The binder covers a surface of the Streptococcus gordonii UPF0223 protein SGO_1052 where an extended N-terminal loop runs beside a helix. The loop offers backbone groups and aromatic and leucine side chains, while the helix mixes nonpolar patches with polar and charged residues.

The target sequence is: MNKNYSYPLDLSWSTEELASVLSFLNDVEKAYESKVSAQQLLGSYAVFKEVVPSKAEEKRIGREFESVSGYSLYRAVQAAKNTEKGMISLGK

The binder is a nanobody, and its starting sequence is: EVQLVESGGGLVQPGRSLTLSCAASGFTDSTVLLGWYRQAPGKQRELVAAILRRTAVYADSVKGRFTISRDNAKNSIYLQMNSLRPEDTALYYCAAFDIASRLKYWGQGTQVTVSS

Predicted structure:
């Protein structure tokens, strides 16, 4: 996993808010590239939603991330919700 | 103890390139947001670029010109600065934010001056 993903920065985010957003994106990356626990991904998603409560903004961030990574935030969150307890792995 | 040591600053002409380096020590794992900030005289410190694991973000003013990278084996981050402009003149700080402890750490800064 050596490629960097780049997407628009919201300059109004504090360092803490930025870290929360990036942590969730990293968990989605793990879901596709290896595996991540459903609890871990849902936990980081909840913190991400505190920073990005708007569904419209969440979808925008999701499109931007998917355009550069190929990974869907929506699919990862739904898989975690459906699993509840255990690991998720979405593969390619 | 956590230490951040910047290097690579200097005086360059507009349109040239520089690479800044930051050696980070005292961190135990990958839960640290690492980044570069800059402060021009009389201005507030502003984020330039940051990276968490492999996801990087950039300020709009540097996007497409600057690239942040991380070398975990050397425990270092870098800022490749291309197409430098006079408005990039600033003191550049390496910064770390430990997500678990919520502590912020700063290096001493390295000066970048872009002048004709």
């Amino acid at each position: 996993m050596n490629k960097n993903y780049s997407y628009p920065l919201d300059l109004s985010w504090s360092t803490e808010e930025l870290a929360s957003v990036l942590s969730f994106l990293n968990d989605v990356e793990k879901a596709y590239e290896s595996k991540v626990s459903a609890q871990q991904l849902l936990g980081s998603y909840a913190v991400f939603k505190e920073v990005v409560p708007s569904k419209a903004e969440e979808k925008r961030i999701g499109r931007e991330f998917e355009s550069v990574s190929g990974y869907s935030l929506y699919r990862a969150v739904q898989a975690a919700k459906n699993t509840e307890k255990g690991m998720i792995s979405l593969g390619k | 103890e956590v230490q951040l040591v910047e290097s690579g600053g200097g005086l360059v002409q507009p349109g040239r390139s520089l690479t800044l380096s930051c050696a980070a020590s005292g961190f135990t794992d990958s839960t640290v947001l690492l980044g570069w900030y800059r402060q021009a005289p009389g201005k507030q410190r502003e984020l330039v670029a940051a990276i968490l694991r492999r996801t990087a973000v950039y300020a709009d003013s540097v996007k497409g010109r600057f690239t942040i990278s991380r070398d975990n084996a050397k425990n270092s981050i870098y800022l490749q600065m291309n197409s430098l402009r006079p408005e990039d003149t600033a003191l550049y700080y390496c910064a770390a934010f430990d997500i678990a402890s919520r502590l912020k750490y700063w290096g001493q800064g390295t000066q970048v001056t872009v002048s004709s």

All structures and binding effects described here are computed, and none has been measured. Residues are numbered sequentially along each chain, not by an antibody scheme. Each trial alters the running best, which at first is the starting design.

What does A56T, in the binder's CDR2 loop, do to the design?

It ranks about the same, so the change is not kept. A56 makes a backbone-to-backbone hydrogen bond with target Y5. Threonine preserves this, adds a side-chain hydrogen bond to the backbone of Y5 and rests against target N4. Nearby contacts come and go, with binder V57 leaving target Y7, for example, and the additions bring no clear net benefit.

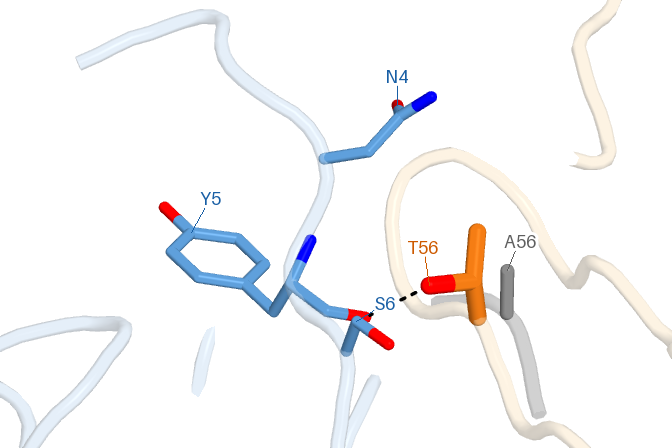
A56T is shown with target N4, Y5 and S6, with the old side chain in gray, the new one in orange and the target's residues in blue. Each close-up shows one of several predicted models, with close polar atoms joined by dashes; only those that persist from model to model count as bonds in the text.

How does T55G/A56T/Y58L, all in CDR2, compare with the starting design?

It ranks far higher and becomes the running best. T55 lay against target Y7 and L22, whereas glycine only grazes target Y5 and Y7. The binder shifts, and T56 now pairs its backbone with target Y7 as well as Y5. L58 gives up the tyrosine's contact with target S6 and just reaches target L11. Binder R54 gains a hydrogen bond to target Y71, while binder Y37 loses its bond to target T15. Removing the side chain at 55 may let CDR2 settle closer along the target's loop, but this trial cannot divide the credit among the changes.

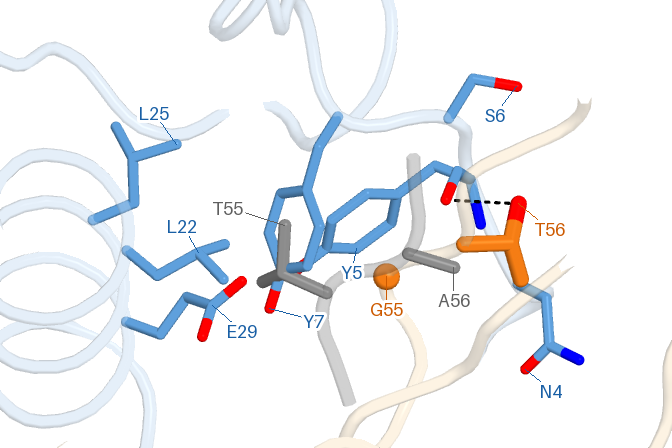
A56T and T55G are shown with target N4, Y5, S6, Y7, L22, L25 and E29.

What happens when G55I puts a branched, nonpolar side chain on that glycine?

Predicted affinity decreases, and glycine stays. Isoleucine reaches target Y7, L25 and N26, but the pose moves. Binder L52 loses target Y7 and N26, and binder R53 loses its salt bridge with target E33. Some contacts of the starting pose return, which suggests that the side chain props CDR2 away from its more favorable position.

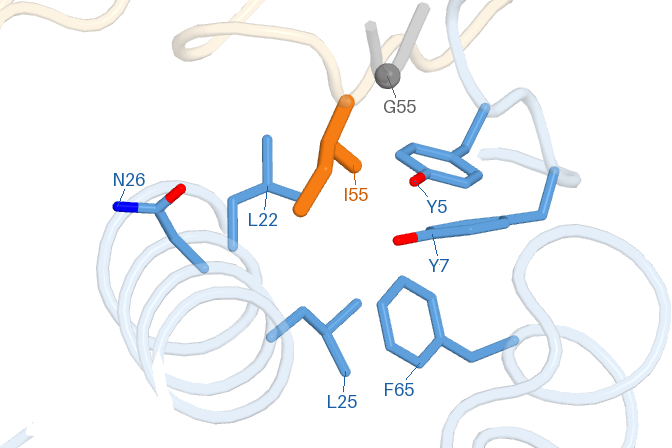
G55I is shown with target Y5, Y7, L22, L25, N26 and F65.

How does L58Y, which restores the starting residue at this CDR2 position, fare?

It scores far below the running best, so leucine is retained. L58 makes only glancing contact with target L11, and with tyrosine the binder cannot be placed reliably. This reversal shows that the choice at 58 matters in the current design, although leucine's sparse contacts do not explain why.

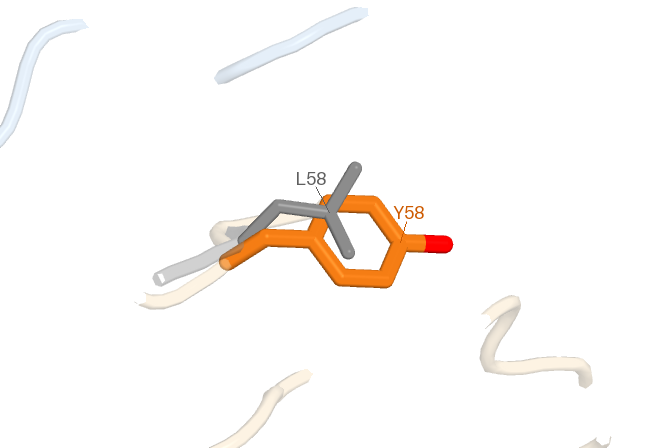
L58Y is shown, with no target residue near enough to be drawn.

What is the effect of R54T/G55L/F97Y, which alters both CDR2 and CDR3?

The variant is a poorer predicted binder and is set aside. R54 lay along target N2 and Y5, formed a salt bridge with target E33 and hydrogen-bonded to target Y71. The shorter threonine instead bonds to target E29 and, through its backbone, to target K3. L55 meets target Y7, L25 and N26, and the pose shifts much as it does with isoleucine. In CDR3, Y97 keeps the phenylalanine's contacts with target T15 and A19 and adds E16. No single change can be blamed.

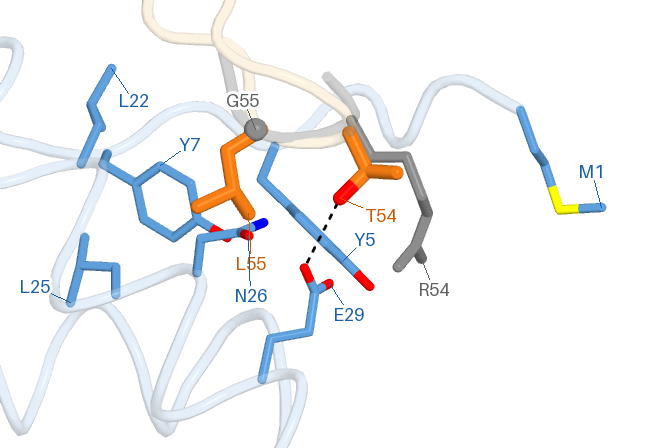
R54T and G55L are shown with target M1, Y5, Y7, L22, L25, N26 and E29, with the old binder laid onto the new pose.

Where does T56H, in CDR2, place the design?

It ranks far lower, and threonine remains. Histidine keeps the backbone pairing with target Y5 and Y7, adds a hydrogen bond to target N4 and spreads over Y5 and S6. On the helix, however, binder L52 and R53 both lose target N26, and R53 loses its salt bridge with target E29. The bulkier ring may gain its loop contacts at the expense of its neighbors' hold on the helix.

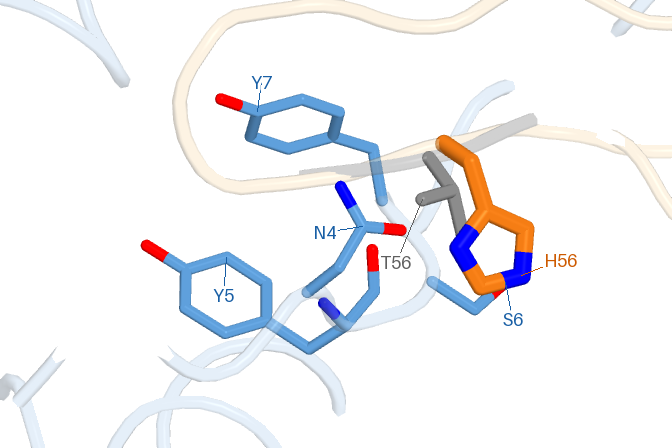
T56H is shown with target N4, Y5, S6 and Y7.

What does G55V do at the CDR2 glycine?

It is predicted to be very harmful and is dropped. Where glycine hardly met the target, valine presses on target Y7, L25 and F65. The binder shifts again, parting its L52 from target Y7 and costing its R53 the bonds to target N26 and E33. Valine is smaller than isoleucine yet does worse, so size alone does not set the penalty. The likelier lesson is that this pose leaves little room for a side chain at 55.

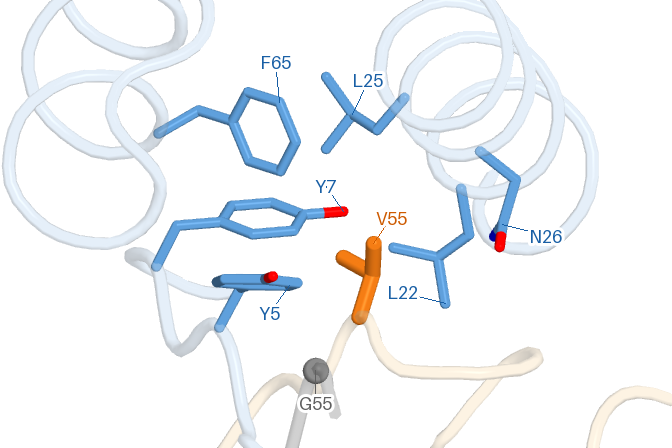
G55V is shown with target Y5, Y7, L22, L25, N26 and F65.

How does the design respond to S30D, in CDR1?

It scores slightly above the running best and takes its place. Serine has no consistent contact with the target, while aspartate forms a salt bridge with target K30 on the helix. The small gain would fit a charge pair at the rim of an interface, where water competes for both partners.

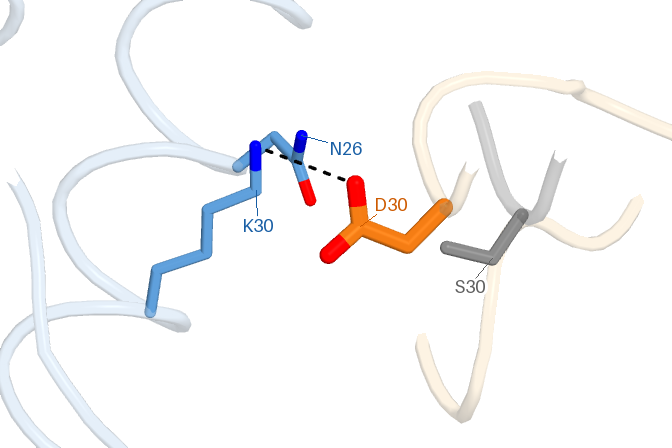
S30D is shown with target N26 and K30.

What comes of V57I, in CDR2?

Predicted affinity increases, and the change is carried forward. Valine touches target L11, and isoleucine, with an extra carbon, reaches both L9 and L11. The gain probably comes from covering more of this nonpolar patch while keeping a similar branched shape.

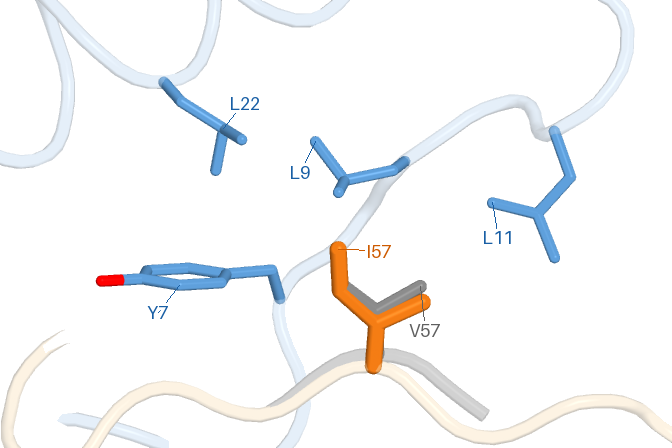
V57I is shown with target Y7, L9, L11 and L22.

How does T31N/R54T/R102K, with a change in each CDR, rank?

It ranks far below the running best and is not adopted. Beforehand, T31 only brushes target N26, R54 links the target's loop to its E33 and Y71, and R102 lies against target E16 and A19, forming a salt bridge with E16. The variant has no dependable pose, so its contacts cannot be read, and this trial alone cannot assign the loss.

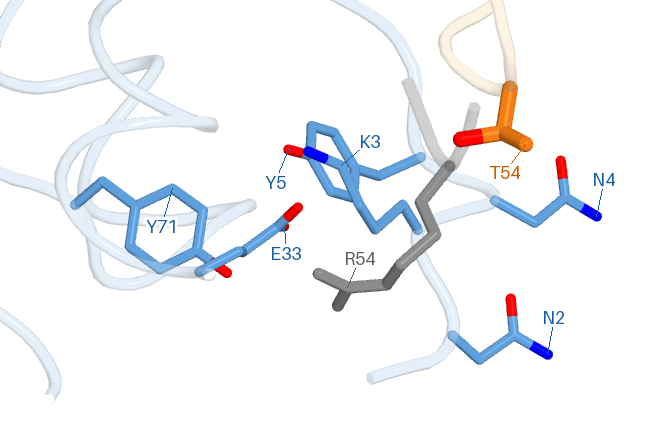
R54T is shown with target N2, K3, N4, Y5, E33 and Y71.

What about R54T/I57A/R102K, in CDR2 and CDR3?

This is a much poorer predicted binder, and the running best stands. Its placement on the target is uncertain. Alanine would be expected to cover less of target L9 and L11 than isoleucine, and lysine keeps the charge that suits target E16 but lacks arginine's broad, flat tip. Neither effect can be separated from the loss of binder R54.

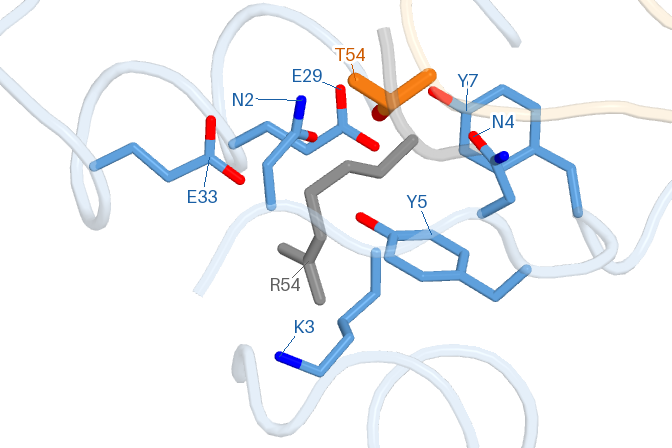
R54T is shown with target N2, K3, N4, Y5, Y7, E29 and E33.

What does R54T do by itself?

Predicted affinity decreases sharply, so arginine stays. No reliable pose emerges. Threonine has neither the charge to pair with target E33 nor the length to lie along target N2 and Y5 and reach Y71, which plausibly explains the loss. This change is enough to produce a fall like those of the previous two trials, though their other changes are not thereby shown to be harmless. The earlier R54T/G55L/F97Y variant loses less and adopts a shifted pose, so the cost appears to depend on the surrounding sequence.

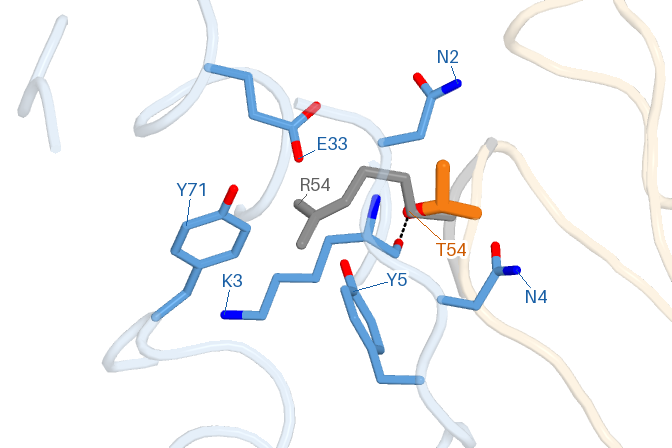
R54T is shown among target N2, K3, N4, Y5, E33 and Y71.

How does R53G/R54T/G55M, at consecutive CDR2 positions, turn out?

It scores far below the running best and is discarded. Glycine removes the R53 side chain, which hydrogen-bonds to target N26 and forms salt bridges with target E29 and E33. The R54 side chain goes too, and methionine adds bulk at 55. Any of these could contribute, but there is no trustworthy pose in which to examine them.

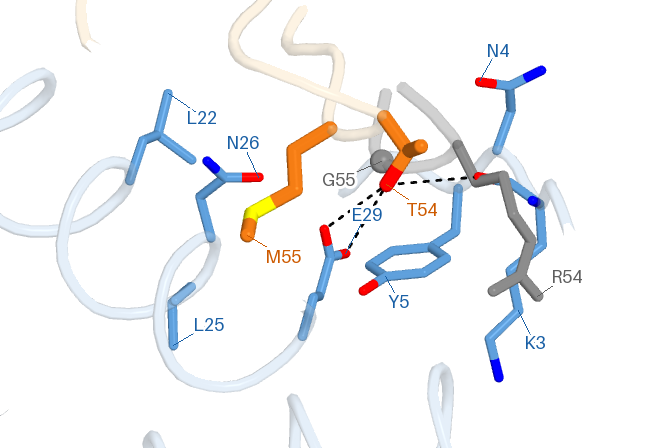
R54T and G55M are shown with target K3, N4, Y5, L22, L25, N26 and E29.

What follows when R54D reverses the charge at this CDR2 position?

The change is predicted to be very harmful and is not kept. The binder's position is again unresolved. Aspartate is short, like threonine, and would bring a negative charge toward target E33, the arginine's former partner. Both substitutions are consistent with a preference for length and positive charge here.

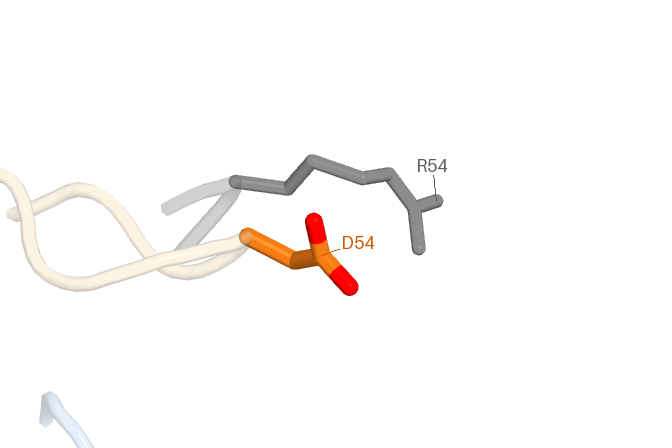
R54D is shown with the old binder laid onto the new pose and no target residue near enough to be drawn.

Where does R53I/R54T/I57A, all in CDR2, stand?

It ranks far lower, leaving the running best unchanged. Isoleucine cannot reproduce R53's polar bonds to target N26, E29 and E33, and alanine offers less to target L9 and L11. The variant cannot be placed with confidence, and because R54T alone causes a large drop, the separate costs at 53 and 57 remain unknown.

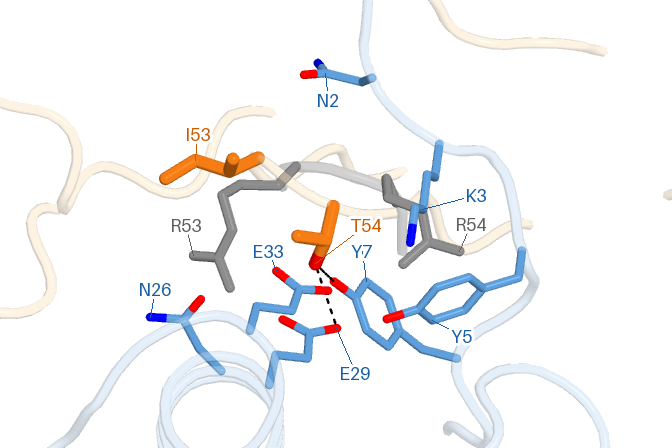
R54T and R53I are shown with target N2, K3, Y5, Y7, N26, E29 and E33.

The best design overall carries S30D/T55G/A56T/V57I/Y58L. It ranks far higher than the starting design, and its interface is predicted with confidence.

Its sequence is: EVQLVESGGGLVQPGRSLTLSCAASGFTDDTVLLGWYRQAPGKQRELVAAILRRGTILADSVKGRFTISRDNAKNSIYLQMNSLRPEDTALYYCAAFDIASRLKYWGQGTQVTVSS

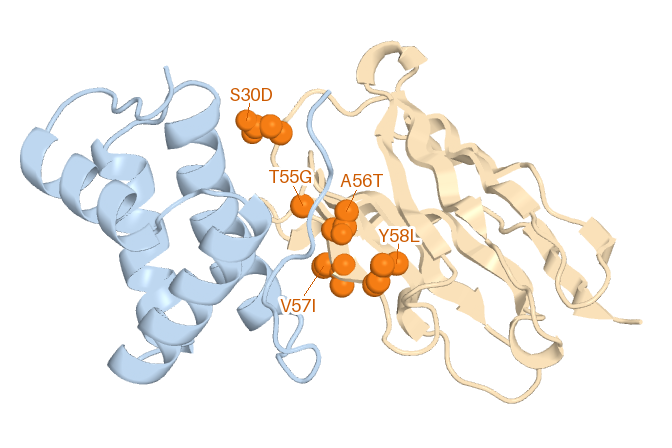
The whole final complex is shown with the target in pale blue, the binder in pale orange and the side chains that differ from the start as orange spheres.

Against this target, the predictions favor a binder whose CDR2 pairs with the backbone of the N-terminal loop while also holding the helix. They favor a long, positive arginine at 54, reaching target E33 and Y71, glycine at 55, and a compact residue such as threonine at 56, beside target Y5 and Y7. Isoleucine at 57 suits target L9 and L11, and leucine is strongly preferred to tyrosine at 58. Aspartate at 30 adds a little by pairing with target K30.

Other binder residues carry modelled contacts but are not tested singly. L52 lies on target Y7 and N26, and R53 pairs with target E29 and E33. In CDR3, the nonpolar F97 and I99 cover the helix around target A19, and R102 pairs with target E16.

The predictions disfavor short or acidic residues at 54, nonpolar bulk at 55, histidine at 56 and tyrosine at 58. Extra contacts at one position tend not to pay when they come with the loss of neighboring CDR2 contacts on the helix.